# Designing a minibinder for a clostridial stress responsive protein

The target is a stress responsive protein from Clostridia.

Target sequence: MIRHIVMWSFPEQAEGADKKANMSKIREALLALRPIIPEILEMEIGEDIGIGRDTWDMVLITCFADAQALNVYQNHPAHKAVSAFVAKVRQNRACVDFTIPPRLGPSIR

Starting binder sequence: DSKPFKELVEMFESMSDEELKKVMKAYKKKVENGKMKKKGIAILFIVLLYLESNKDFDKELREVMKELEKAIKKYQ

Predicted complex (target, then binder):
């Protein structure tokens, strides 16, 4: 399985909205991808708690069956639409893709 | 599989601005009244996000997007 993790930072203002409004829109747009892109096996979105030094603002943590599933996700038109908006409003982006052991048996949820 | 997303994008791109606003007002009412499924709300929000990247939205379309965002928050 593949874990796909993305982190962002955001300026205080972008695209006519403040940081909080832009982050809220991104959070809901990312969550909206789940019913559209079945290849997304897991999705968790976190916001920085504001007490660390040198921290960024938001994290996306996802899981895919394999590299082909990740590729389908990354090239999906709905994902491209969300990614284009994020690119307009973000300051920085970092991403790590790494292999994890496959899960056996039913989902924890 | 992106078929429902692509079909909606093509349909809305073929509309005049006046037609799009009328259709989006109807969807806004359905969302406000709880008459739209979670998947439909999700698809519509992402389609509008795509359309917004390609043209300027007026106040009415921006209000529809806000209502969709609010509805998605309820279902997380």
């Amino acid at each position: 399985m593949i874990r796909h993790i993305v982190m962002w930072s955001f300026p205080e203002q972008a695209e006519g909205a403040d940081k909080k409004a832009n982050m809220s829109k991104i959070r809901e747009a990312l969550l909206a991808l789940r019913p559209i892109i079945p290849e997304i096996l897991e999705m968790e979105i976190g916001e920085d708690i504001g007490i660390g030094r040198d921290t960024w603002d938001m994290v996306l943590i996802t899981c895919f069956a394999d590299a082909q599933a990740l590729n389908v996700y990354q090239n999906h038109p709905a994902h491209k639409a969300v990614s284009a908006f994020v690119a307009k409003v973000r300051q920085n982006r970092a991403c790590v893709d790494f292999t994890i052991p496959p899960r056996l048996g039913p989902s924890i949820r | 599989d992106s078929k429902p997303f692509k079909e909606l994008v093509e349909m809305f791109e073929s509309m005049s601005d006046e037609e799009l606003k009328k259709v989006m007002k109807a969807y806004k009412k359905k969302v406000e009244n709880g008459k739209m499924k979670k998947k439909g709300i999700a698809i519509l929000f992402i389609v509008l996000l795509y359309l917004e990247s390609n043209k300027d939205f007026d106040k009415e379309l921006r209000e529809v997007m806000k209502e969709l965002e609010k509805a998605i928050k309820k279902y997380q």

All structures and outcomes here are computed predictions, and none has been tested by experiment.

## Mutant 1: A42F

Problem: If A42F is made in binder helix 3, is binding predicted to suffer?

Solution: No, it is predicted to hold steady. Alanine rests against target A32, and the larger phenylalanine also reaches target P35. However, binder K39 loses P35, among other small shifts, so the gains and losses may cancel. The starting design remains the template, the best design so far, on which each mutation is made.

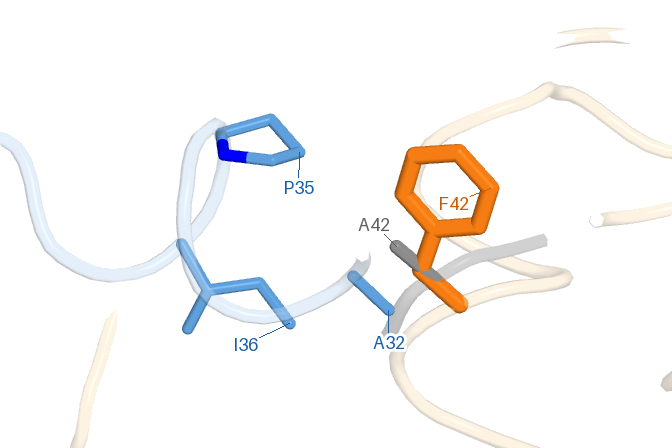
A42F beside target A32, P35 and I36, with the old side chain in gray, the new one in orange and target residues in blue. Throughout, dashed lines are the polar contacts of just the one model drawn; only those that persist from model to model count as bonds in the text.

## Mutant 2: S2D

Problem: Is the S2D mutant a poorer predicted binder than the template?

Solution: No, it is about equivalent. Near the start of binder helix 1, aspartate lies against target H76 and P77 just as serine does. Its negative charge finds no salt bridge, which may explain the lack of benefit. S2 stays.

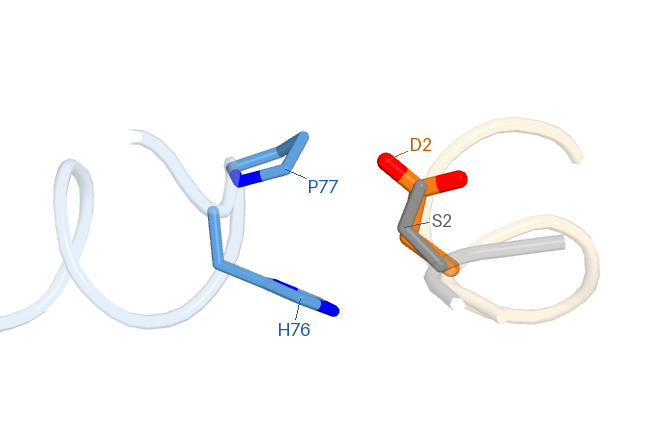
S2D with target H76 and P77.

## Mutant 3: A42S

Problem: Is A42S neutral for predicted binding?

Solution: Yes, it is neutral. Serine keeps the contact with target A32 and adds one with target I36. Since a small polar residue and a large ring both fare like alanine, this position seems tolerant. The template keeps A42.

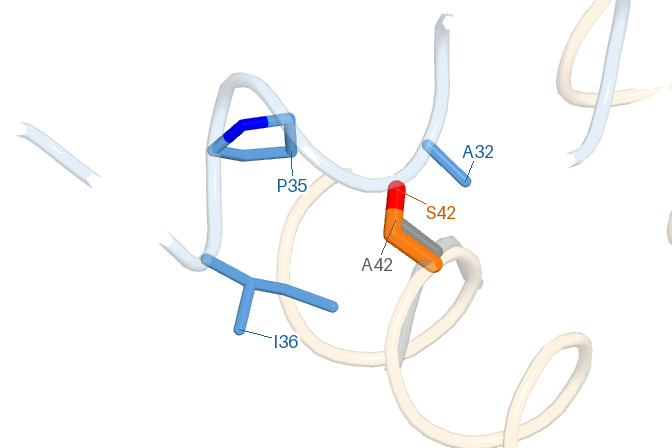
A42S with target A32, P35 and I36.

## Mutant 4: F5E

Problem: How does F5E change the binder's modelled engagement with the target?

Solution: It weakens engagement greatly. From helix 1, phenylalanine covers target P77 and A78, whereas glutamate only grazes them and nearby I36 and H76. Binder K39 and I46 also lose contact with target P35 and A29, respectively. A charged carboxylate is probably a poor replacement for a ring on this nonpolar patch. F5 stays.

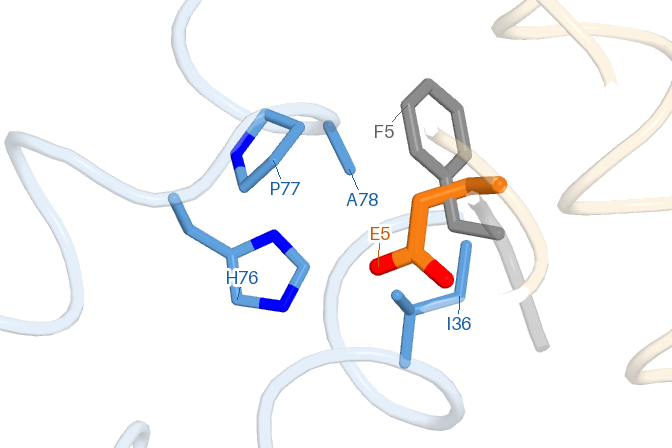
F5E with target I36, H76, P77 and A78.

## Mutant 5: K39R

Problem: If lysine gives way to arginine in K39R, is binding expected to suffer?

Solution: No, it is expected to hold steady. Both long, positive side chains reach from helix 3 to target P35, and arginine adds a hydrogen bond to that residue's backbone. Such a bond may gain little if water can serve equally well. The template is unchanged.

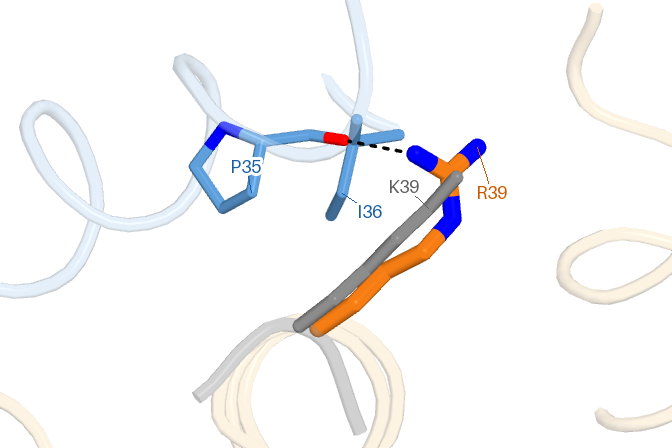
K39R with target P35 and I36.

## Mutant 6: I43F

Problem: Does I43F make a poorer predicted binder than the template?

Solution: No, it makes an equivalent one. This helix 3 position meets target I36 with either hydrophobic side chain. The ring finds no new partner, and binder I46 slips off target V82, so the extra bulk appears to buy nothing. I43 stays.

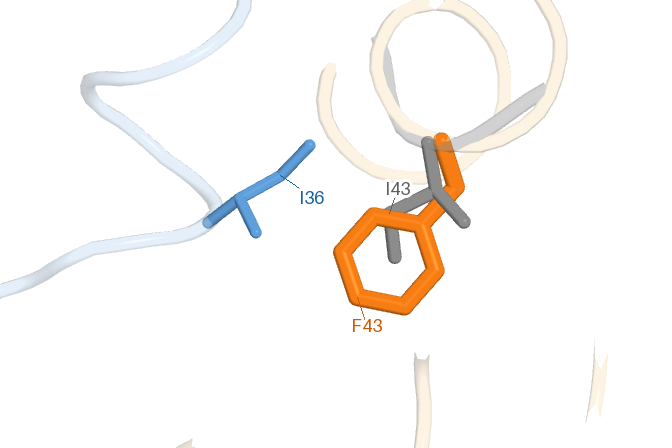
I43F with target I36.

## Mutant 7: I72N

Problem: Is I72N, in helix 4, a neutral change in the predictions?

Solution: Yes, it is neutral. Isoleucine leans on target E28. Asparagine instead hydrogen-bonds to E28's side chain and backbone and touches target A32, while binder K73 gains a backbone hydrogen bond to E28. The polar contacts seem to be an even trade for the nonpolar one. The mutation is not kept.

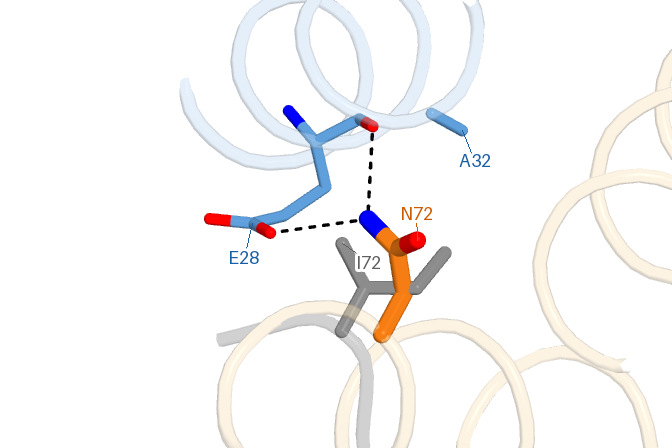
I72N with target E28 and A32.

## Mutant 8: I46Q

Problem: How does I46Q alter predicted engagement?

Solution: It weakens engagement severely. From helix 3, isoleucine nestles among target A29, A32, A78 and V82, bridging two helical stretches. With glutamine, the binder has no reliable predicted placement, so its contacts cannot be read. A likely cause is the cost of burying a polar amide among side chains that offer no hydrogen bonds. I46 stays.

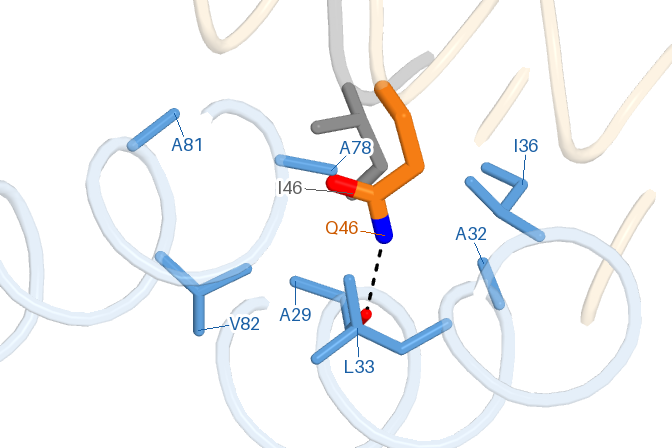
I46Q with target A29, A32, L33, I36, A78, A81 and V82.

## Mutant 9: S53N

Problem: If S53N is made in helix 3, does predicted binding suffer?

Solution: No, it improves. Serine only brushes target K88. The longer asparagine settles against that lysine and hydrogen-bonds to it through both side chain and backbone. These contacts apparently outweigh the loss of binder E69's hydrogen bonds to target S24 and K25. This mutant becomes the template.

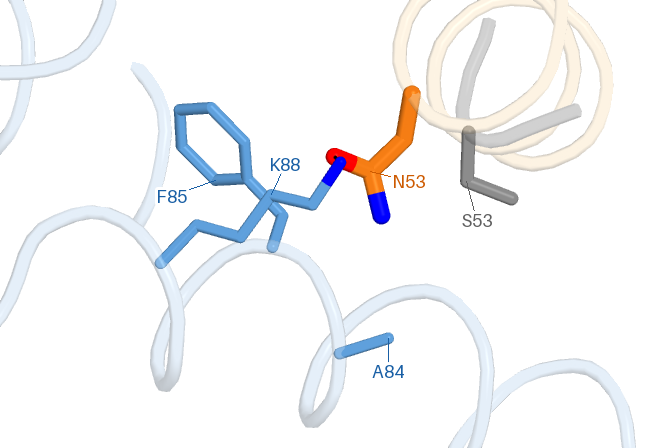
S53N with target A84, F85 and K88.

## Mutant 10: Q76M

Problem: Is the Q76M mutant predicted to bind more poorly than the new template?

Solution: No, it is predicted to bind better. At the binder's C-terminus, glutamine only skims target E28, and the less polar methionine skims E28 and A32. Such faint contacts do not explain the gain. The template now carries S53N and Q76M.

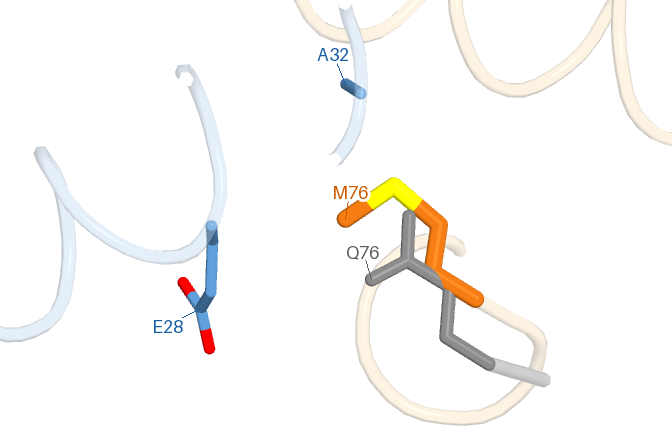
Q76M with target E28 and A32.

## Mutant 11: E10K

Problem: Is the charge reversal E10K neutral as far as predicted binding goes?

Solution: Yes, it is neutral. Neither glutamate nor lysine makes lasting contact with the target from this spot on helix 1, which is probably why the charge matters little. E10 stays.

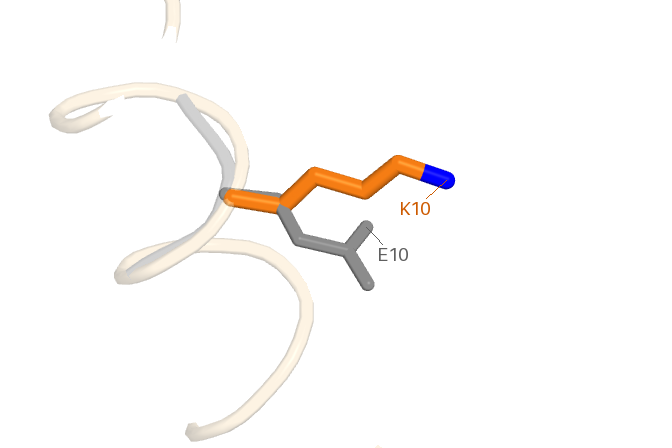
E10K, with no target residue near enough to be drawn.

## Mutant 12: F5Y

Problem: What does F5Y do to modelled engagement?

Solution: It leaves engagement essentially unchanged. Tyrosine covers target P77 and A78 as phenylalanine does. Unlike glutamate, it preserves the aromatic ring, and its hydroxyl appears to be tolerated without adding anything. The template keeps F5.

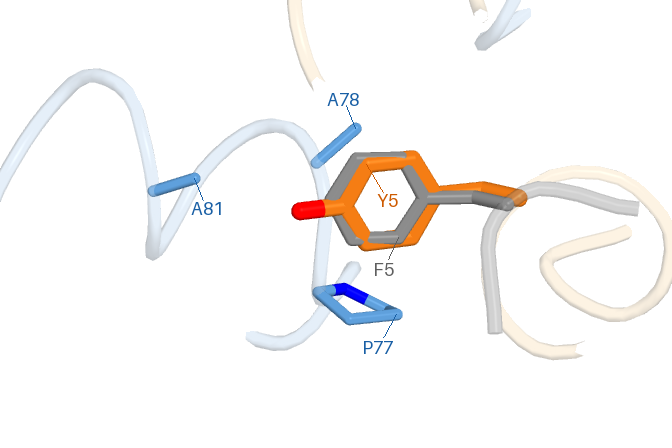
F5Y with target P77, A78 and A81.

## Mutant 13: K6Y

Problem: If K6Y is made in helix 1, is binding expected to suffer?

Solution: Yes, it is expected to suffer. Lysine touches target P77, and tyrosine touches H76 as well. But binder S2 leaves both residues, and binder D1 and S2 instead hydrogen-bond to the backbone of target P35 and I36. Binder A42 also loses I36. The ring may push the N-terminus into a less favorable arrangement. K6 stays.

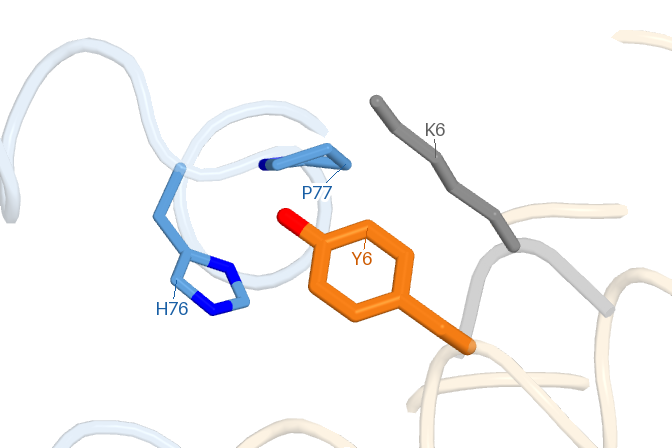
K6Y with target H76 and P77.

## Mutant 14: I46P

Problem: Is I46P a poorer predicted binder than the template?

Solution: Yes, it is poorer. Proline touches target I36 and A78 but gives up isoleucine's hold on target A29, A32 and V82. Other contacts rearrange: binder Y50 loses target A81, and binder N53 swaps its backbone hydrogen bond to target K88 for a bond to A81's backbone. Though nonpolar, proline probably fills the site poorly, and it may bend helix 3. I46 stays.

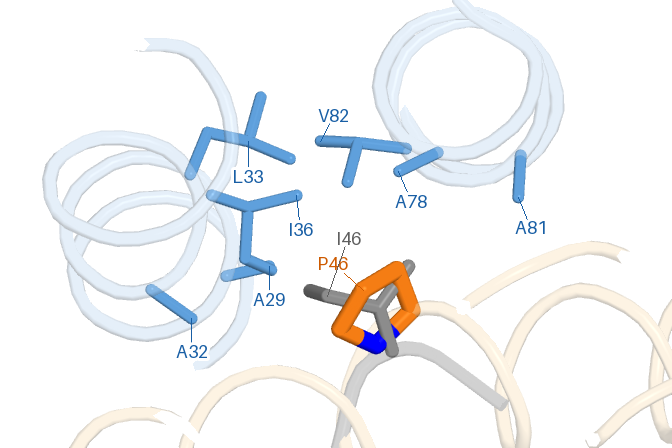
I46P with target A29, A32, L33, I36, A78, A81 and V82.

## Mutant 15: F5L

Problem: Is F5L neutral for predicted binding?

Solution: No, it is detrimental. Leucine keeps target A78 but loses P77. Binder S2, I46 and Y50 also lose target H76, V82 and A81, respectively. Hydrophobicity alone seems insufficient here, perhaps because a branched chain lacks the flat face a ring offers to proline. F5 stays.

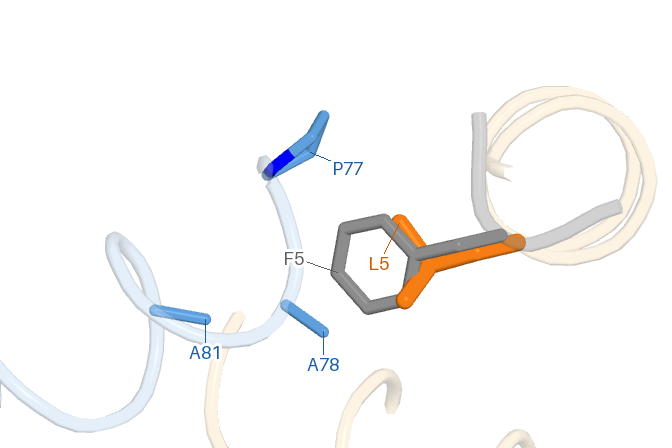
F5L with target P77, A78 and A81.

## Mutant 16: I43Y

Problem: How does I43Y affect predicted engagement?

Solution: It weakens engagement. Tyrosine meets target I36 as isoleucine does, but binder K73 loses its packing and salt bridge with target E28. Binder I46 and M76 gain contacts with target L33 and E28, respectively. Phenylalanine is tolerated here, so the hydroxyl may be the difficulty, although that comparison comes from an earlier template. I43 stays.

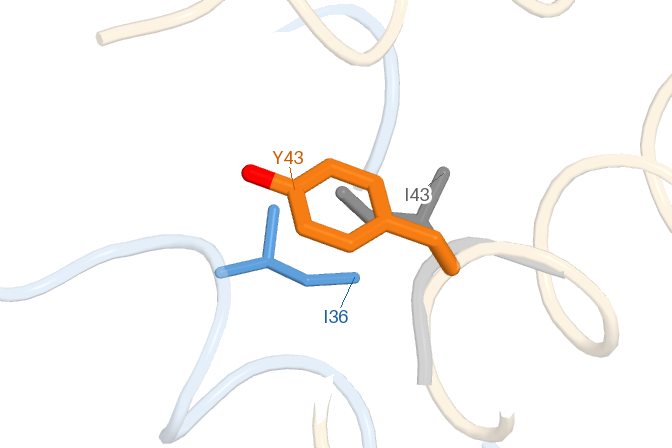
I43Y with target I36.

## Mutant 17: F5M

Problem: If F5M is made, does modelled binding suffer?

Solution: Yes, it suffers. Methionine still reaches target P77 and A78, but binder S2, K6 and I46 lose target H76, P77 and V82, respectively. As with leucine, the losses spread beyond the mutated residue, suggesting that a rigid ring helps seat its neighbors. F5 stays.

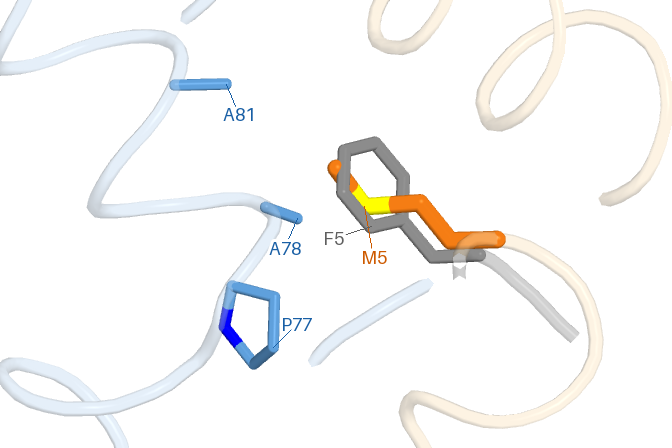
F5M with target P77, A78 and A81.

## The best design

The best design is mutant 10, carrying S53N and Q76M. It is predicted to bind far better than the starting design, and its interface is modelled with confidence.

Final binder sequence: DSKPFKELVEMFESMSDEELKKVMKAYKKKVENGKMKKKGIAILFIVLLYLENNKDFDKELREVMKELEKAIKKYM

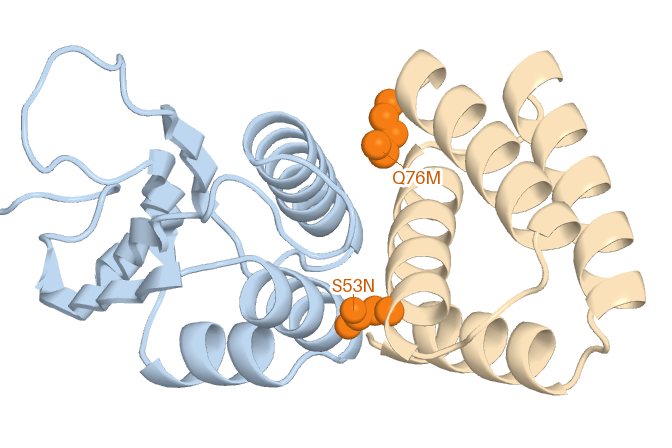
The final complex, with the target in pale blue, the binder in pale orange and the side chains that differ from the start as orange spheres.

## What this target wants from a binder

The predictions favor a hydrophobic center anchored by two binder positions. Position 46 does best with isoleucine, set among target A29, A32, A78 and V82. Position 5 needs an aromatic ring, phenylalanine or tyrosine, over target P77 and A78. Binder position 43 meets target I36 and accepts isoleucine or phenylalanine. Binder F45, L49 and Y50 extend the packing to target A29, V82, F85 and A81, though they are not varied here.

Around this center, the predictions favor asparagine at binder position 53, bonding to target K88, and methionine at binder position 76, for reasons that remain unclear. The best design also has salt bridges from binder E52 to target K25 and from binder K73 to target E28. Binder positions 2, 10, 39, 42 and 72 tolerate the substitutions tried, and extra contacts there bring no predicted gain.

The predictions argue most strongly against glutamate at binder position 5 and glutamine at 46. They also disfavor leucine or methionine at 5, proline at 46, and tyrosine at 6 or 43.